Mutating a minibinder against malonate decarboxylase holo-[acyl-carrier-protein] synthase

The target is this synthase from Rhodoblastus sp., or possibly one domain of it: MLKVKRCVTPKAKVFRRHDWVYLTDHWRQGLPKTLSRQSRKLLESWIARRRPLVVARRQEGDAPDMLRLGLATPGKQRICVSVSAYAVLLRRPAPLLLEVIENAAKVWPEAMRELTAMIARIAPDTRVYGSLAWQHFAAEPSYCYLRPDSDIDLLFTPQDSAKLGAWIDLLRDFERRWPAPRLDGEIALRNGDFMSWREFAARPRKILVKGAESISLRQIEDIDSLLAARAA

The starting binder has 74 residues: DDFASLFHKDGGHVHLGNSSLRRLVRLLMQSGLSDREKRKLRDDFDDDDDWFDVSDDTSRAIRRALERYEEQQR

Structure prediction before any mutation:
């Protein structure tokens, strides 16, 4: 047991969007009474199966020890819940695409075979969020998060601009060859913020940057300073 | 007015606080957006989730709102 961690006040900002958290049995202690009976039952069942929840965006004024989490169902219902960061048992990053792609291969066998090969060669550190991540953590045949019209939601943290360019080219090449699945995704910036890969690929003068507590409009030139160091 | 109060400047950049997103969506639904854009905005918007999968139309509407506020501050 990690007693030392229980003696410190957790800082919710150490949990980033797209992180996944497993909760202790004490997760209910901070729940609002307004949570519907159906939503409560879904959360209880999910957590009882020892499945994680995804870290959601903060709001301005959130208490430092409060953490916003989300649960998505196969029917696209989304349940948002706020818990104490003290209720977190374990945090993990979003799953790697290559670790979970077999679930997508059941829906798009030929396209995923090619995507696997491209990702393994060019960007093996590509991760996933959304339906594919939910399908992975549900780990149960009765949960069908993926459909033929589903997107694959990718998450990439580029080491530098050249790696980001290669990743974007990979996604464009895939979509030129395959009408499905659509590849959606976000690019993680050095400061922990995110931007859309499609918006960035369109070379806009300004781009939306999705931050921990706010959305901002940034000049595209500023994005270079928010990417990882240039390749040597 | 209600529009200007949604935004603030921090570090030389215009920001929309995450808590203000629902108010912005309400104003955008009353704006001159096309029916398609309004439908996508409605379909994409949800409670306090992370809106990772918002449509290009929704993102473009949000970006234009921030640009409009930025222009007003010049």
């Amino acid at each position: 047991m990690l007693k030392v961690k229980r003696c410190v006040t957790p800082k919710a900002k150490v949990f980033r969007r797209h992180d996944w958290v497993y909760l202790t049995d004490h997760w209910r202690q901070g729940l609002p009474k307004t949570l519907s009976r159906q939503s409560r039952k879904l959360l209880e069942s999910w957590i009882a199966r020892r499945r994680p929840l995804v870290v959601a965006r903060r709001q301005e004024g959130d208490a430092p020890d409060m953490l916003r989490l989300g649960l998505a169902t196969p029917g696209k219902q989304r349940i948002c819940v706020s818990v104490s960061a003290y209720a977190v048992l374990l945090r993990r990053p979003a799953p790697l695409l290559l670790e979970v792609i077999e679930n997508a291969a059941k829906v798009w066998p030929e396209a995923m075979r090619e995507l696997t090969a491209m990702i393994a060669r060019i960007a093996p550190d590509t991760r996933v969020y959304g339906s594919l991540a939910w399908q992975h953590f549900a780990a149960e045949p009765s949960y069908c998060y993926l459909r033929p019209d589903s997107d694959i939601d990718l998450l990439f943290t580029p080491q530098d601009s050249a790696k980001l360019g290669a990743w974007i080219d990979l996604l464009r090449d895939f979509e030129r060859r395959w009408p499905a699945p659509r590849l959606d995704g976000e690019i993680a910036l050095r400061n922990g913020d995110f931007m859309s890969w499609r918006e960035f690929a369109a070379r806009p003068r300004k781009i939306l940057v999705k931050g921990a507590e706010s959305i901002s409009l940034r000049q595209i030139e500023d994005i270079d300073s928010l990417l990882a160091a240039r390749a040597a | 007015d209600d529009f200007a109060s949604l935004f603030h400047k921090d570090g030389g950049h215009v920001h929309l606080g995450n808590s203000s997103l629902r108010r912005l969506v309400r104003l955008l639904m009353q704006s001159g957006l096309s029916d398609r854009e309004k439908r996508k905005l409605r379909d994409d918007f949800d409670d306090d989730d992370d809106w990772f999968d918002v449509s290009d139309d929704t993102s473009r509407a949000i970006r234009r709102a921030l640009e409009r506020y930025e222009e007003q501050q010049r």

At the site, binder V14 and L16 form backbone hydrogen bonds with target strand residues L217 and I215. A binder helix lays I62 and L66 against target L208 and L217, while its R63 and E70 form salt bridges with target E199 and K206. All structures and outcomes here are model predictions, untested by experiment. Each trial mutates the current lead, initially the starting binder.

Would the binder bind better or worse after H13W/E70F? Far worse, the model predicts. Binder H13 hydrogen-bonds to target R218, and binder E70 pairs with target K206. Large aromatics may suit these charged partners poorly, but the variant cannot be placed reliably, so its contacts are unknown.

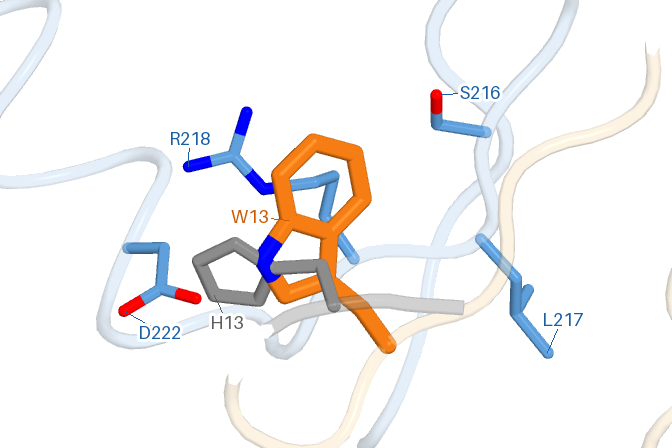
H13W near target R218 and D222, with the old side chain gray, the new one orange and target residues blue. In every panel, a dashed line is a polar contact in that particular model; only those that persist from model to model count as bonds in the text.

Does D50E/F52W tighten or loosen the modelled complex? It loosens it greatly. These loop positions originally only graze the target. Now E50 meets target Q59 and C80, and W52 lies against target V54, A56, A72 and R78. Binder H15 and N18 lose hydrogen bonds, however, so the new packing may come at the expense of the fit elsewhere.

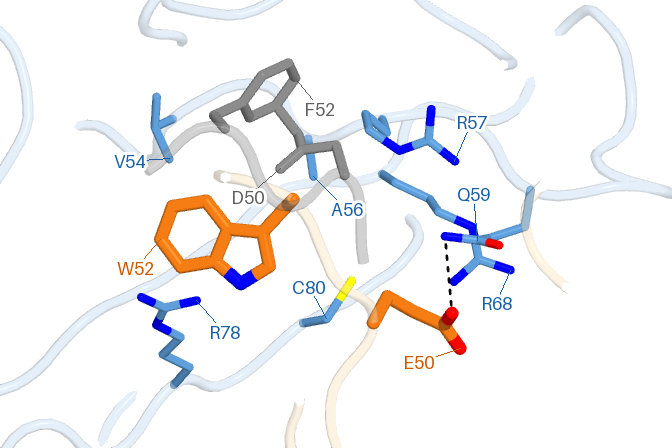
D50E/F52W near target V54, A56, R78 and C80, with the old binder laid onto the new pose.

Would D49G/D50T mature affinity? No, predicted affinity erodes sharply. Both loop aspartates only brush target R57, and the variant has no dependable placement, so the contacts do not explain the loss.

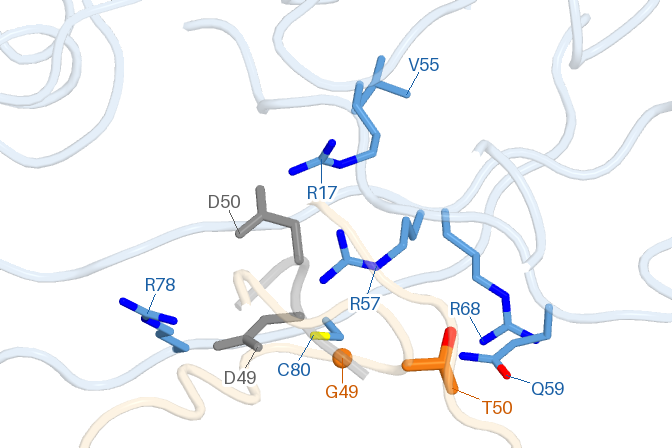
D49G/D50T near target R57 and R78, with the variant laid onto the earlier pose.

Is V14L/D53E positive, negative or null for predicted affinity? Negative, most likely. L14 keeps the backbone bond to target L217. In the loop, E53 gains a salt bridge to target R17 but trades one like-charged neighbor, target D153, for another, E186. Binder N18 also loses hydrogen bonds, which may outweigh the gain.

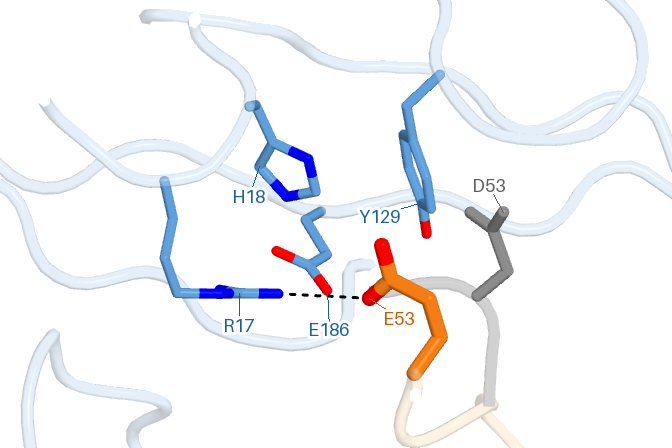
D53E near target R17 and E186, with the old binder laid onto the new pose.

Should binding be better or worse after L16S/D56Y? Much worse, by prediction. S16 leaves target I215 to bond around target R58, E60 and E213, and binder V14 slips from target L217 to I215. Y56 gives up the salt bridge to target R182. The shifted strand pairing and the lost charge are both plausible causes.

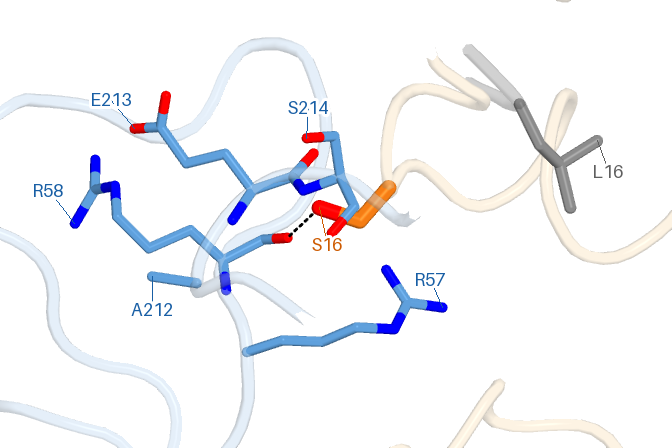
L16S near target R58 and E213, with the old binder laid onto the new pose.

In the model, does V14I/D56E tighten or loosen the complex? It loosens it severely, leaving no trustworthy arrangement. Binder V14 normally pairs with target L217, and binder D56 with target R182. Both mutations preserve the chemistry, so side-chain shape or length may matter at either position.

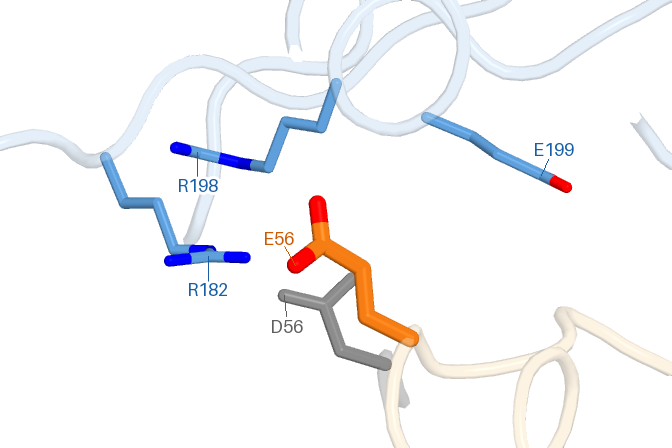
D56E near target R182 and R198, with the variant laid onto the earlier pose.

Is D47E/L66M an affinity-maturing change? Yes, predicted affinity improves, and this becomes the current lead. Loop position 47 has no lasting target contact before or after. On the helix, M66 keeps leucine's contacts with target S216 and L217 and also reaches L208 and I215. Flexible methionine may cover this hydrophobic patch better, though its effect is not isolated.

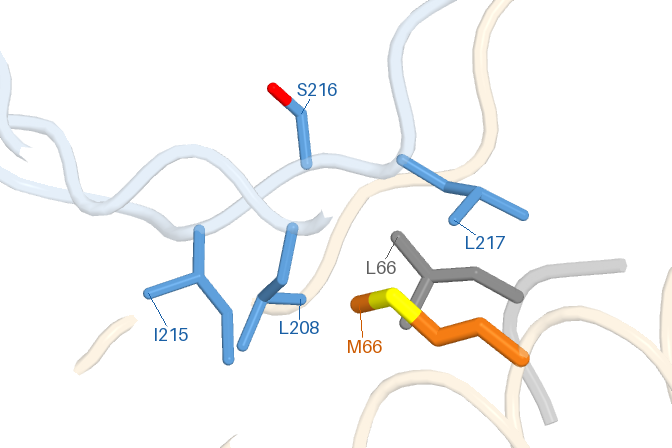
L66M beside target L208, I215, S216 and L217.

Does F52D/E70Q rate as positive, negative or null for computed affinity? Null, most likely, so neither mutation is kept. Loop position 52 exchanges contact with target R78 for a salt bridge to target R17. Q70 holds target K206 by a hydrogen bond instead of a salt bridge. These trades may each be minor, or may cancel.

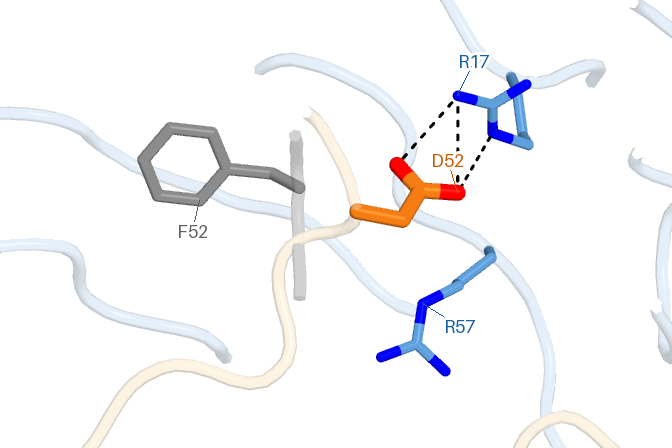
F52D near target R17 and R57, with the old binder laid onto the new pose.

Would the binder bind better or worse after G17Y/D43S? Better, the model predicts, and both mutations join the current lead. Glycine at strand position 17 hardly reaches the target, whereas tyrosine rests against target E60. In a binder helix, S43 forms a backbone hydrogen bond to target R78, which aspartate only skimmed. Either addition could account for the gain.

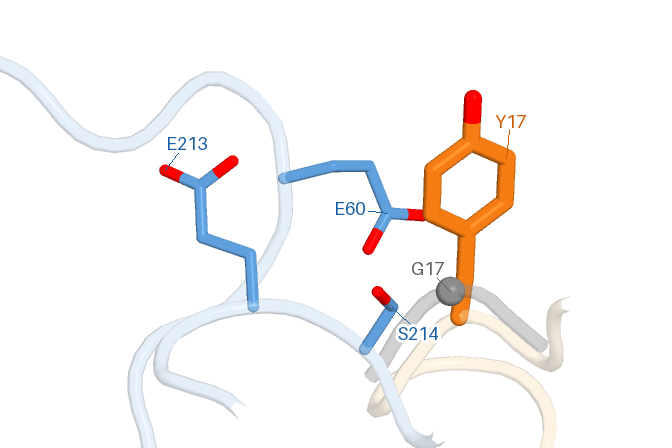
G17Y beside target E60, E213 and S214.

Does L16Y/E70Q tighten or loosen the predicted complex? It loosens it. Y16 keeps the backbone bond to target I215 and adds packing there, while Q70 again hydrogen-bonds to target K206. Binder L21 loses its own contact with I215, suggesting that tyrosine crowds it out. E70Q was tolerated earlier, but in a different background, so it cannot be cleared.

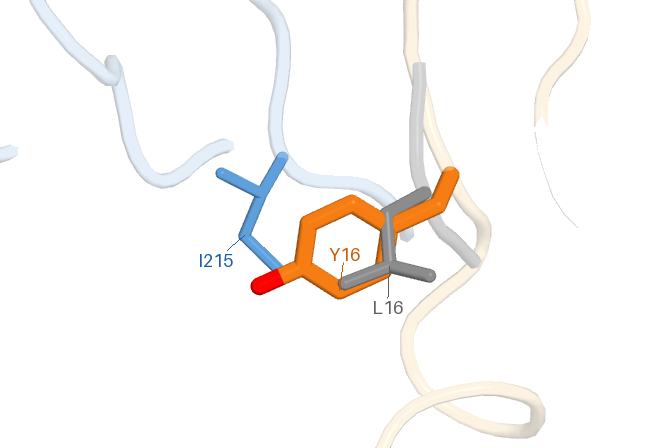
L16Y beside target I215.

Would I62V/E70F count as affinity maturation? No, computed affinity falls steeply. V62 still touches target L208, but F70 loses the salt bridge to target K206 and scarcely meets it. E70F has now appeared in two large losses, hinting that this lysine prefers a polar partner, although another mutation accompanies it each time.

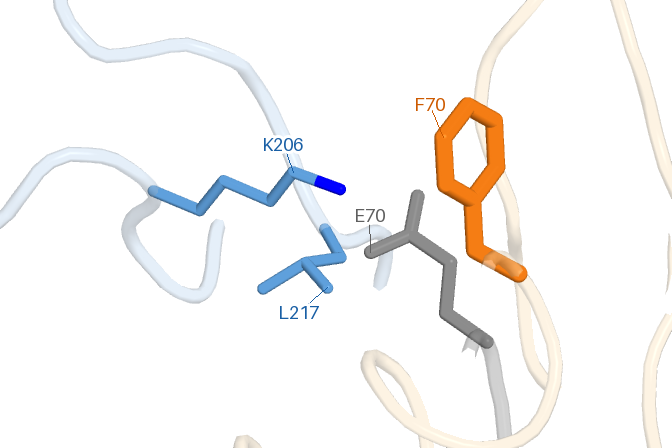
E70F near target K206 and L217.

Is V14S/D49N positive, negative or null for modelled affinity? Probably negative. S14 preserves the backbone bond to target L217. In the current lead, binder D49 forms a salt bridge with target R78. Neutral N49 still bonds to that arginine's backbone and touches target C80, but the charge pairing goes, as do binder D50's hydrogen bonds to the same strand. A less secure loop may explain the result.

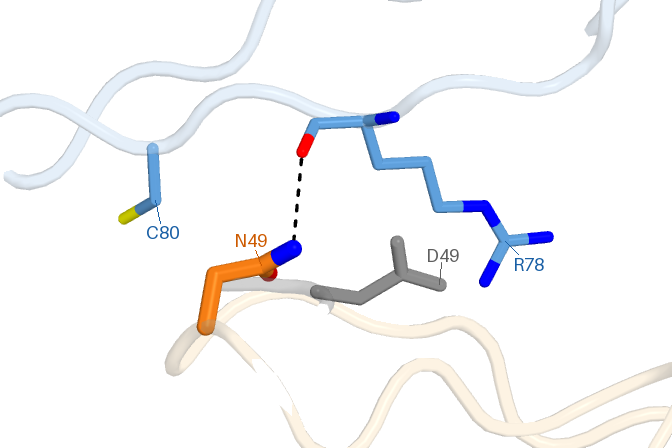
D49N near target R78 and C80, with the old binder laid onto the new pose.

Is binding expected to be better or worse with N18L/L21T? Far worse. Binder N18 hydrogen-bonds to the backbone of target R58, A212 and E213. Leucine has no polar side-chain group and retains only contact with target R57. In the same helix, the smaller T21 loses leucine's hold on target I215. Both losses may contribute.

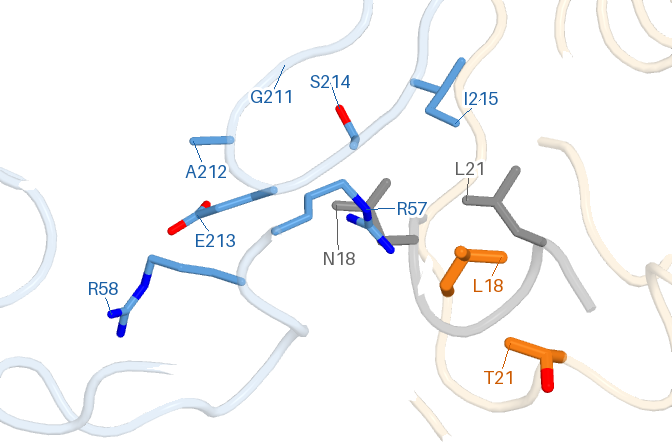
N18L/L21T near target R57, R58, E213 and I215.

Does D56F/R63L tighten or loosen the computed complex? It loosens it. F56 lies against target R198 and E199 but forfeits a salt bridge to R198 and a hydrogen bond to target S196. L63 meets target I207, L208 and L217 but loses arginine's salt bridge to E199. Added hydrophobic contact apparently does not repay this helix for its lost charge pairs.

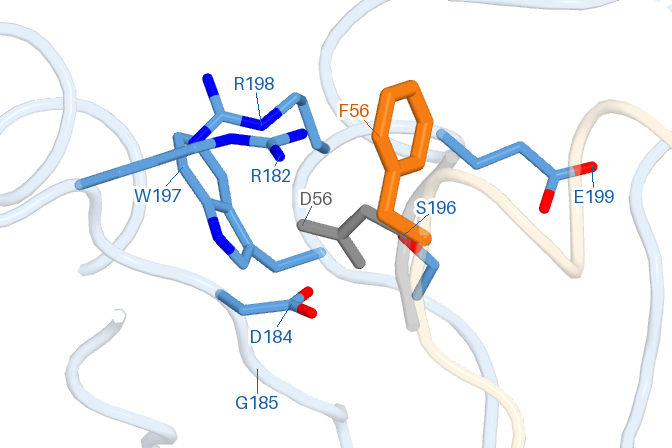
D56F near target D184, S196, R198 and E199.

Would D50Q/S59T mature affinity? Yes, in the model, and both mutations are carried forward. Q50 keeps aspartate's contacts with target R78, I79 and C80 without the charge. On the helix, T59 retains serine's hydrogen bond to target K210 and now nestles against target E199, L208 and K210. Threonine's extra methyl group may fill a small gap, though Q50 could also contribute.

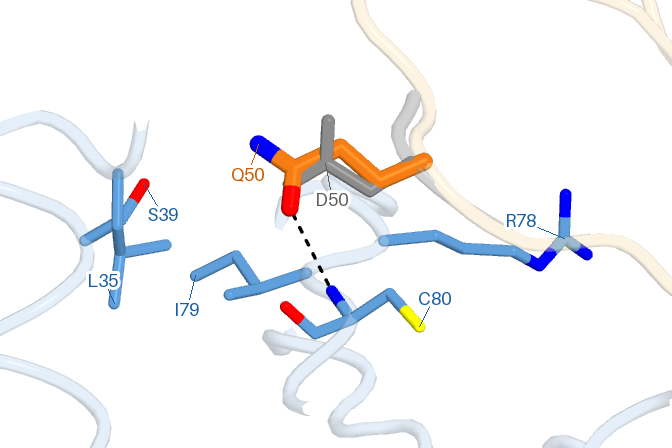
D50Q near target R78, I79 and C80.

The best design carries G17Y/D43S/D47E/D50Q/S59T/L66M and is predicted to bind far better than the start, with a confidently modelled interface: DDFASLFHKDGGHVHLYNSSLRRLVRLLMQSGLSDREKRKLRSDFDEDDQWFDVSDDTTRAIRRAMERYEEQQR

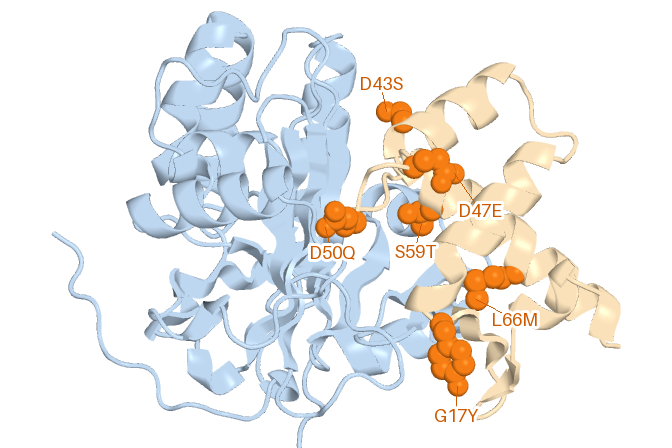
The final complex, with the target pale blue, the binder pale orange and mutated side chains as orange spheres.

The predictions favor a binder that keeps V14 and L16 paired with target L217 and I215, with N18 bonding to the nearby target backbone and L21 covering I215. They also favor Y17 against target E60, and T59, I62 and M66 around target L208. In the binder loop, acidic D49 and neutral Q50 follow the target strand from R78 to C80, while W51, never mutated, sits among target V54, A56, A72, I79 and W134.

Charged partners complete the favored interface: binder D56 for target R182 and R198, binder R63 for target E199, and binder E70, or perhaps glutamine, for target K206. Because mutations come in pairs, single-position lessons remain inferences. Still, the predictions argue against replacing V14 or L16, stripping the charge from D49, or putting hydrophobic side chains at binder positions 18, 56, 63 and 70.